# Side-chain changes in a minibinder against HisH 1

The starting design was an 80-residue helical minibinder that rested its first and third helices against imidazole glycerol phosphate synthase subunit HisH 1 from Parasynechococcus marenigrum.

Target sequence: MSKIAIVDYGMCNLWSIKSAIQFIGYDSILTSDPKDILNSSAIILPGVGSFKTGMDNLLSLGLSQAIIDACMFRSIPILGICLGFQLLCCSSEEPSYTKGLSLLPIQIVPLCRHIDASFVLPHVGFTSVYTSKNDPLFKNIANKSDFYFVHSYGAFNVPHDFTTYSYCNYDAKIISSANVNHIMGVQFHPEKSQTNGLILLDNFLSFSNV

Starting design: MSVKEMAERAIQLLREMHSAIQDDDVEEFVKLNEEYEEIMGEVEALDDEGIREYKEEFEAIARIGEFLLRAMKAQVELNQ

In silico complex, binder last:
Amino acid sequence: MSKIAIVDYGMCNLWSIKSAIQFIGYDSILTSDPKDILNSSAIILPGVGSFKTGMDNLLSLGLSQAIIDACMFRSIPILGICLGFQLLCCSSEEPSYTKGLSLLPIQIVPLCRHIDASFVLPHVGFTSVYTSKNDPLFKNIANKSDFYFVHSYGAFNVPHDFTTYSYCNYDAKIISSANVNHIMGVQFHPEKSQTNGLILLDNFLSFSNV
Amino acid sequence: MSVKEMAERAIQLLREMHSAIQDDDVEEFVKLNEEYEEIMGEVEALDDEGIREYKEEFEAIARIGEFLLRAMKAQVELNQ
């Protein structure tokens, strides 16, 4: 039986993600157990809050190594959502420089460093996302579809030659999603993005053969 | 070294290379990658009979190695 693991590392209300997954027709478990991660068919890494607290919690629970082993050495697909996307990256400055899981070769920086001061921070609300034609996460989702964002830190660069990515415009191009093979992340909240968010979650789970 | 032992050593090197990425330790990564590439070169020289049941395992190992090399290069370019 395929098992979708939603990682519980103490950083958000997991029931909204679990409810969205159930609504589109899948069962999932909420888990803090590294063994459940290693034996899953797909991993969802959600989260809100500071990058440093998120990494500290993953490390203390043994989940950091379990996620790395599952994704890199067992090829288990992962979708990082908001903070979860950022934790998959190499580093963040929130609230101080902290190293991440280094599964996506991306750095997370303050938005204020790259956008004009006249723009409101945090970036909150629905914003149009510009996608690549062959991105599996956006299958059957029109280019420029709106997704819900709420963040003050983000990514402005990806390695273009091996990363599939999307972006939104908020003065600068802000990376909205990034995939390297089966390691995928979205800066927005698909669980709060209405129909298109649910389609994106279903696309991830279909990609994962769950 | 047997084909099985080469696979086990290559996997261990890949784990250490990933740790070097997390530590931003380019010198250690380069040292580990040199040994990794030596093993993979020996494996590439094997014919189908020599590699036997390990062919799919080494293909998976090679995909991880390619990912790690690209990730380190990307990290170096971001740091200049």

The structures and binding effects described here, however reasonable they look, were computed and not measured.

On the binder's helix 1, Ile11, Leu14 and Arg15 lay against target Phe73, and Arg15 formed a salt bridge with target Asp69. Further along, binder His18, Gln22 and Asp23 hydrogen-bonded to the target loop spanning Lys99 to Ser102. On helix 3, binder Ile64, Phe67 and Leu68 gathered around target Met72, while the end of the helix reached target Gln107, Pro159 and Phe162.

Each trial changed binder residues in the working design, the best so far, and was compared with it.

## Trial 1: Asp23 to Glu

Changing Asp23 to Glu in helix 1 had a neutral predicted effect and was not kept. The longer side chain added a salt bridge to target Lys99 while the backbone hydrogen bond remained. Exposed charge pairs compete with water, which may explain why this one brought little.

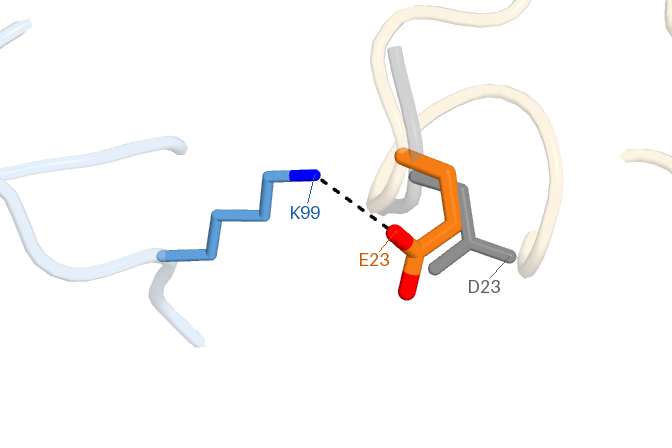
Asp23 to Glu beside target Lys99, with the old side chain gray, the new one orange and the target in blue. Only one of the repeated predictions is pictured each time, with dashes for its possible hydrogen bonds; some don't hold up in repeat predictions, and the text doesn't count them.

## Trial 2: Gln22 to Thr

With Gln22 to Thr, the design was less likely to bind, by the model, so Gln stayed. Glutamine had reached from helix 1 to hydrogen-bond with the backbone of target Gly100. Threonine, probably too short for that, retained only the bond from its own backbone to target Lys99.

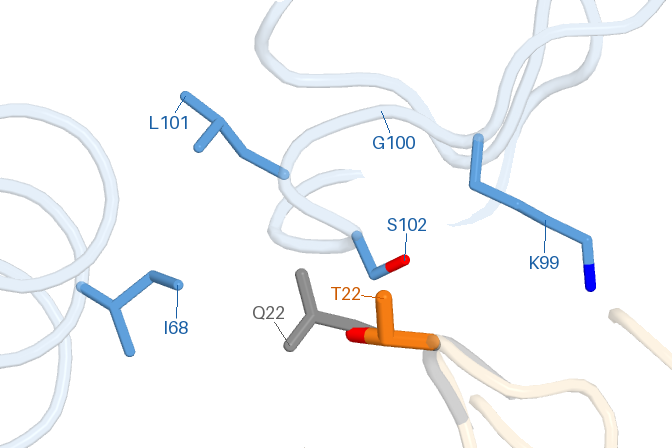
Gln22 to Thr, with target Ile68 and Lys99 through Ser102.

## Trial 3: Gln75 to Leu

The predicted effect of Gln75 to Leu was positive, and the change entered the working design. On helix 3, glutamine had only grazed target Cys90, whereas leucine settled against both Cys90 and Pro105. This largely nonpolar patch seems better matched by a hydrocarbon than by an amide.

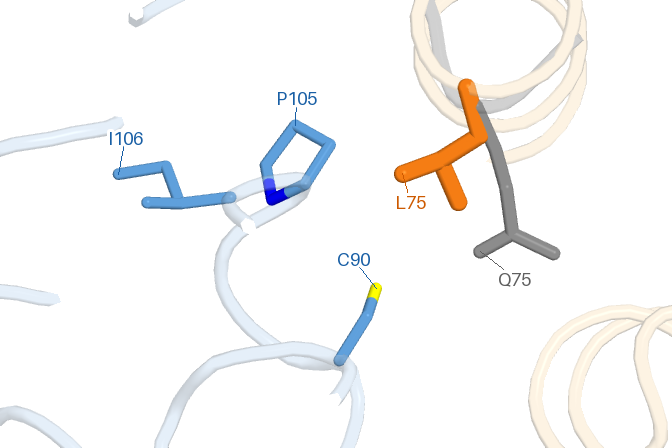
Gln75 to Leu near target Cys90, Pro105 and Ile106.

## Trial 4: Asp24 to Gln and Ile64 to Val

Together, Asp24 to Gln and Ile64 to Val left predicted binding about the same, and the pair was set aside. In a binder loop, Gln24 traded a marginal contact with target Lys99 for a hydrogen bond to target Tyr97. Val64, though smaller than isoleucine, still met target Met72 and Phe73.

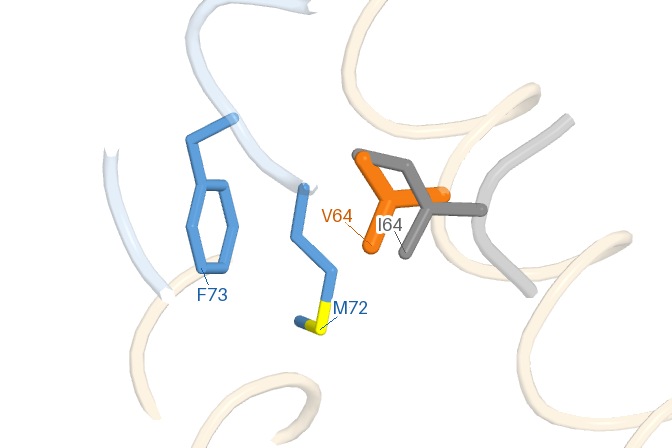
Ile64 to Val beside target Met72 and Phe73.

## Trial 5: Ile11 to Tyr and Ala71 to Tyr

Combining Ile11 to Tyr with Ala71 to Tyr made no appreciable difference in the model, and neither was kept. Position 11 stayed against target Phe73. Where Ala71 had touched target Pro105, tyrosine covered target Ser102 through Pro105 and Phe162, hydrogen-bonding to the backbone of Ser102 and Leu104. However, binder Leu75 lost its hold on target Cys90 and Pro105, possibly cancelling the gain.

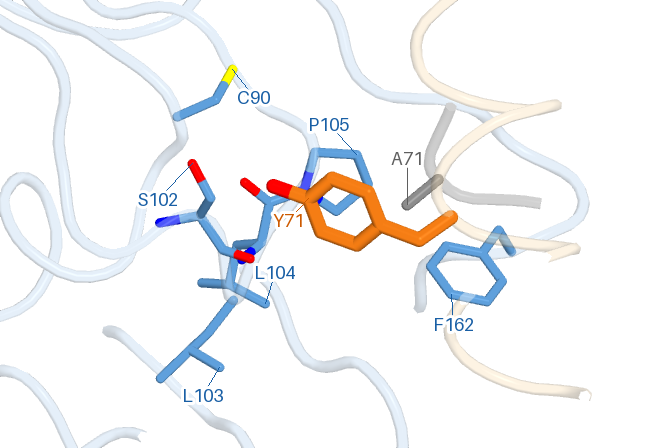
Ala71 to Tyr among target Cys90, Ser102 through Pro105, and Phe162.

## Trial 6: Ile64 to Leu and Phe67 to Leu

Ile64 to Leu with Phe67 to Leu had a strongly negative predicted effect and was rejected. Leu64 kept the same partners, but Leu67 lost target Met72, lying instead against target Phe162 and Val180. Removing the aromatic ring from the middle of the interface is the likelier cause, though neither change was tested alone.

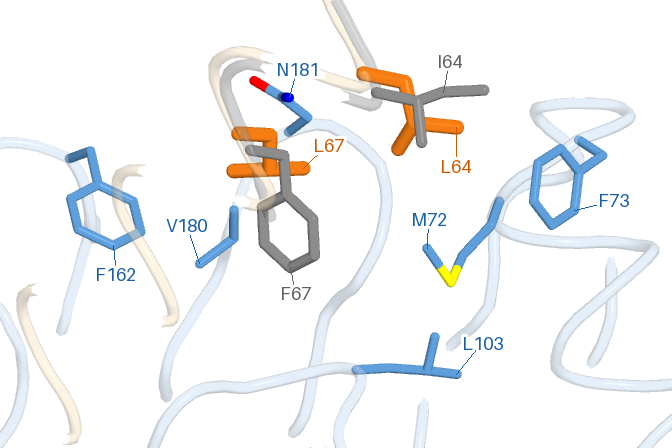
Phe67 to Leu and Ile64 to Leu, with target Met72, Phe73, Phe162 and Val180.

## Trial 7: His18 to Met

By the model, His18 to Met made the design far less likely to bind, and His was retained. Histidine had touched target Ile68 and Met72 while hydrogen-bonding to the backbone of target Leu101 and Ser102. Methionine merely leaned on target Ser102 and Leu103. The site appears to need the ring's combination of shape and polar nitrogens.

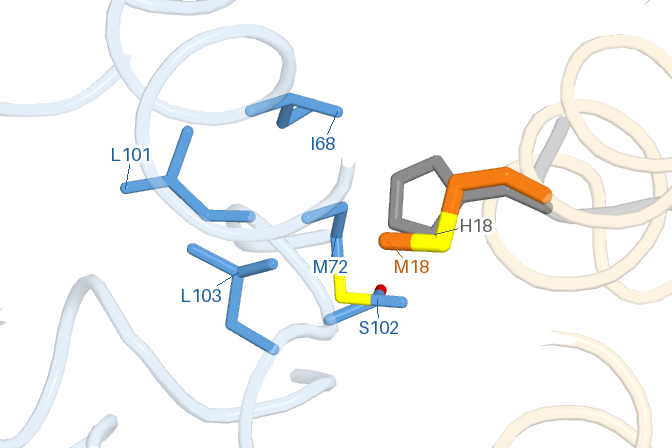
His18 to Met among target Ile68, Met72 and Leu101 through Leu103.

## Trial 8: Ile64 to Val and Arg70 to Gly

A slightly positive predicted effect followed Ile64 to Val with Arg70 to Gly, and both were carried forward. Val64 kept target Met72 and Phe73. Gly70 largely gave up arginine's contact with target Phe162, while binder Phe67 gained that residue and target Ile183. Removing arginine may have made room for the ring, but the credit belongs to the pair.

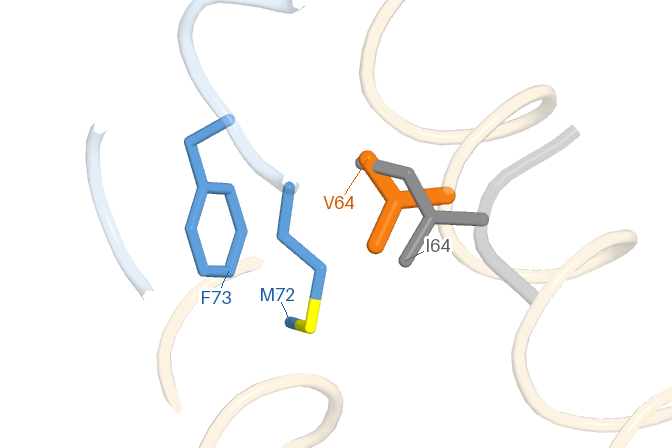
Ile64 to Val next to target Met72 and Phe73.

## Trial 9: His18 to Lys and Gln22 to Ile

The design carrying His18 to Lys and Gln22 to Ile was far less likely to bind, by the model, and was dropped. It could not be placed reliably on the target, so its contacts are unknown. Both original residues had hydrogen-bonded to the target's loop backbone, and replacing them plausibly unmoored helix 1.

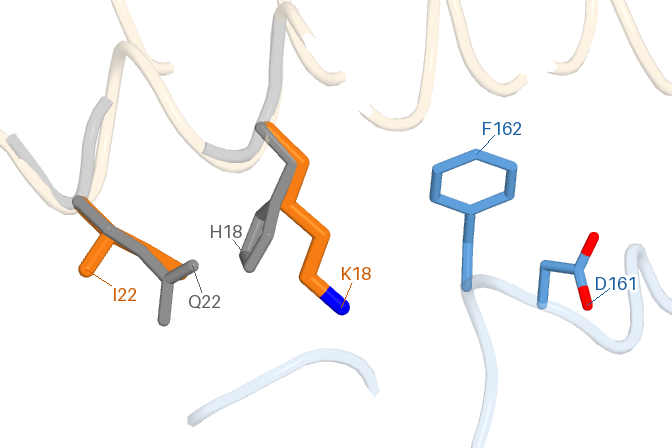
His18 to Lys and Gln22 to Ile, with the old binder overlaid on the new pose and target Asp161 and Phe162 drawn.

## Trial 10: Arg15 to Tyr and Phe67 to Gln

For Arg15 to Tyr with Phe67 to Gln, the predicted effect was strongly negative, and neither was adopted. Again the binder's position was uncertain. Arg15 had paired with target Asp69, and Phe67 had nestled among target Met72, Leu103, Phe162, Val180 and Ile183. Polar glutamine probably suits that greasy site poorly, although Tyr15 may have contributed.

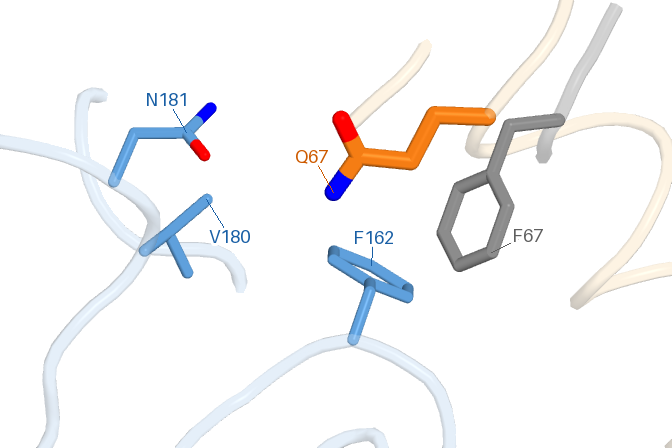
Phe67 to Gln, with the old binder overlaid on the new pose and target Phe162, Val180 and Asn181 drawn.

## Trial 11: Glu16 to Gln and Ala60 to Val

Glu16 to Gln and Ala60 to Val made the design more likely to bind, by the model, and both joined the working design. Position 16 had no lasting target contact in either form. On helix 3, Val60 reached target Phe73, which alanine had not. Extra cover for that ring is a plausible reason, though removing the charge at position 16 could also matter.

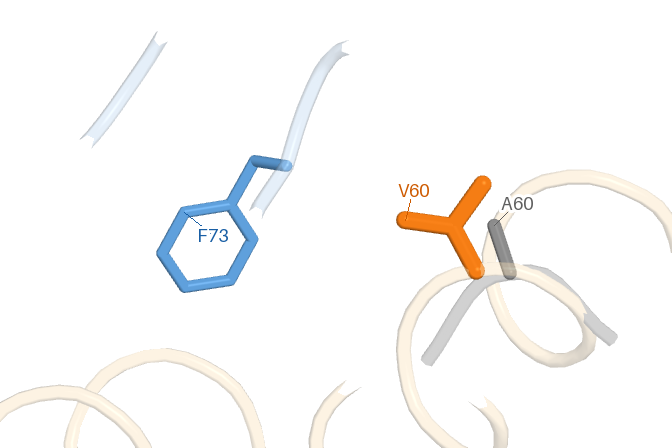
Ala60 to Val beside target Phe73.

## Trial 12: Leu68 to Ala and Leu75 to Lys

Pairing Leu68 to Ala with Leu75 to Lys had a large negative predicted effect, so both leucines stayed. Ala68 no longer reached target Met72, and Lys75 kept target Cys90 but lost Pro105. Shrinking one hydrophobic side chain and putting a charge in place of another probably weakened helix 3's grip, in unknown proportions.

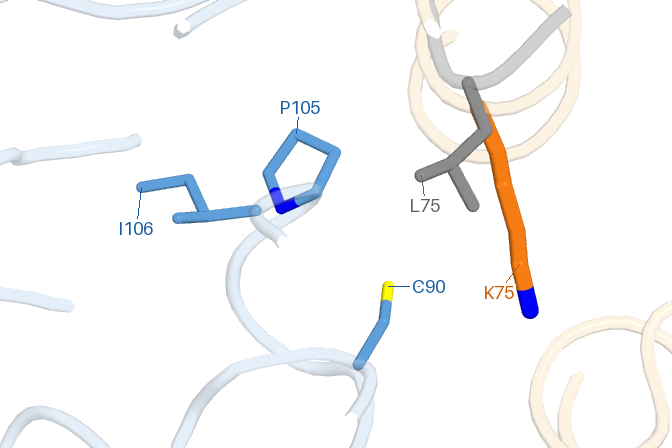
Leu75 to Lys near target Cys90, Pro105 and Ile106.

## Trial 13: Asp23 to Glu

On the updated working design, Asp23 to Glu was again neutral in the model and was left out. Aspartate by now formed its own salt bridge with target Lys99, so glutamate added only some side-chain contact with the same lysine.

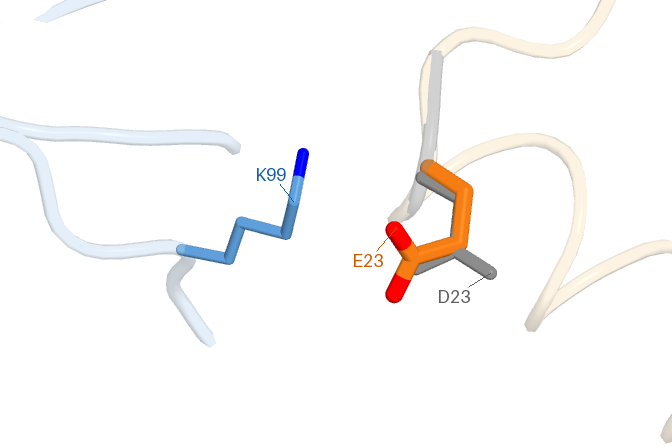
Asp23 to Glu next to target Lys99.

## Trial 14: Ala74 to Phe and Leu78 to Val

Predicted binding held level after Ala74 to Phe and Leu78 to Val, and the working design stood. Phe74 gained target Asn157 and Val158 but lost Phe162, while the shorter Val78 withdrew from target Asn157 through Pro159. One position seems to have taken over the surface that the other vacated.

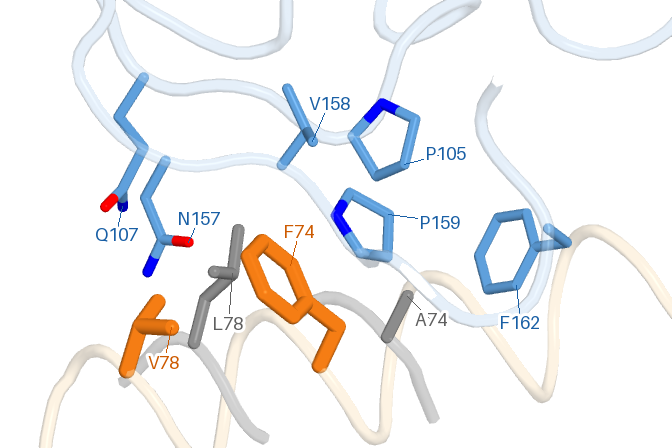
Ala74 to Phe and Leu78 to Val, with target Pro105, Gln107, Asn157 through Pro159, and Phe162.

## Trial 15: Leu14 to Glu

Leu14 to Glu left the design far less likely to bind, by the model, and was discarded. Glutamate still touched target Phe73, but burying a carboxylate against a nonpolar ring is probably costly. Helix 3 also lost contacts, including binder Val60 with target Phe73 and binder Phe67 with target Met72.

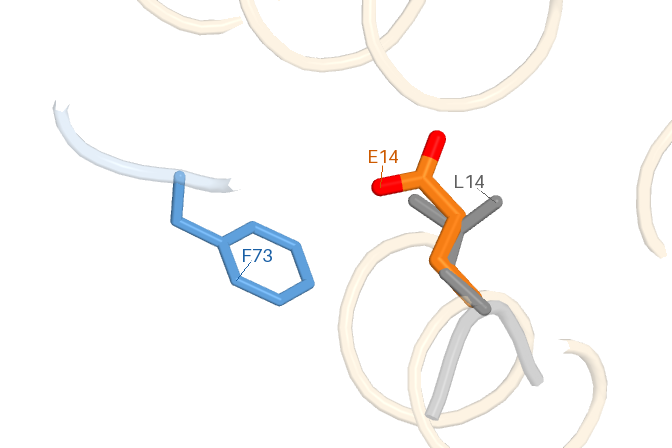
Leu14 to Glu beside target Phe73.

## Trial 16: Ala71 to Met

The predicted effect of Ala71 to Met was slightly positive, and it was kept. In this working design alanine had touched only target Phe162, whereas methionine also reached target Leu103, Leu104 and Pro105. Its flexible chain apparently filled the space without displacing its neighbours.

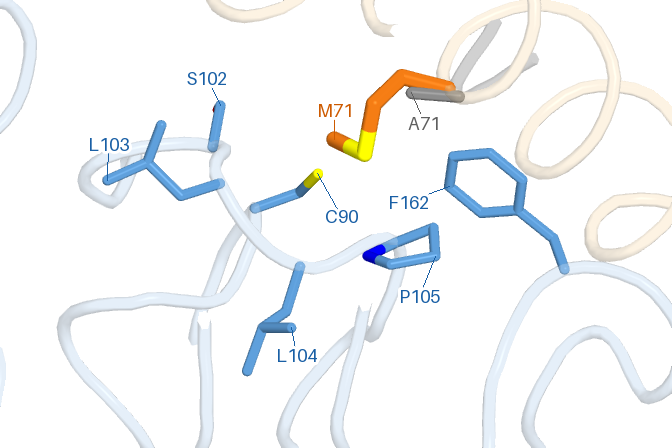
Ala71 to Met among target Cys90, Ser102 through Pro105, and Phe162.

## Trial 17: Met71 to Tyr

With Met71 to Tyr, the design was about as likely to bind, by the model, so Met remained. Tyrosine added hydrogen bonds to the backbone of target Ser102 and Leu104, but binder Leu75 again lost target Cys90 and Pro105. As in trial 5, the bulky ring seemed to gain ground at its neighbour's expense.

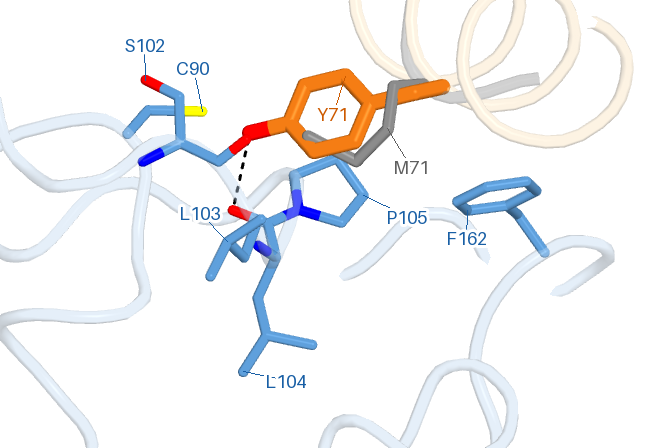
Met71 to Tyr, with target Cys90, Ser102 through Pro105, and Phe162.

## Trial 18: Arg15 to Glu

Arg15 to Glu had essentially no predicted effect and was not adopted. The salt bridge with target Asp69 disappeared, while contact with target Phe73 persisted. Tolerance of a reversed charge suggests that the bridge contributed little, and points toward Phe67 to Gln as the larger problem in trial 10.

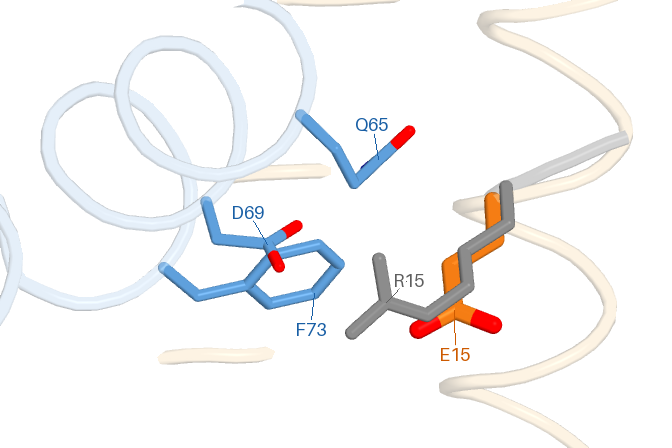
Arg15 to Glu near target Gln65, Asp69 and Phe73.

## The final design and what the target wants

The best design overall came from trial 16 and was far more likely to bind than the start, by the model, with a confidently predicted interface. It carried Glu16 to Gln, Ala60 to Val, Ile64 to Val, Arg70 to Gly, Ala71 to Met and Gln75 to Leu.

Final design: MSVKEMAERAIQLLRQMHSAIQDDDVEEFVKLNEEYEEIMGEVEALDDEGIREYKEEFEVIARVGEFLLGMMKALVELNQ

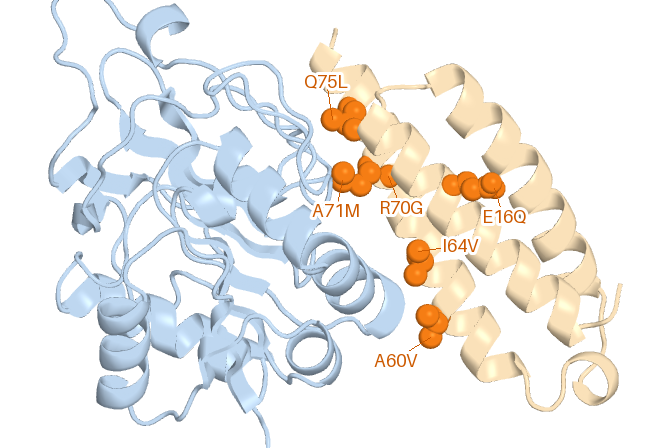
The whole final complex, with the target pale blue, the binder pale orange and side chains that differ from the start as orange spheres.

The predictions favor nonpolar cover for target Met72 and Phe73, supplied here by binder Ile11, Leu14, Val60, Val64 and Leu68. Beside them, they favor an aromatic Phe67 on the binder, spanning target Met72, Leu103, Phe162, Val180 and Ile183, although that evidence came from paired changes. Around target Pro105, they favor hydrophobic side chains that can share the surface, as binder Met71 and Leu75 did.

The polar contacts that appear to matter are those from binder His18 and Gln22 to the backbone of target Gly100 through Ser102. Salt bridges from binder positions 15 and 23 made little predicted difference, as did larger rings that gained contacts while a neighbour lost them. The predictions argue against replacing the binder's His18, shortening Gln22 or putting an acid at position 14 and, less directly, against shrinking Phe67 or Leu68 or placing a charge at position 75.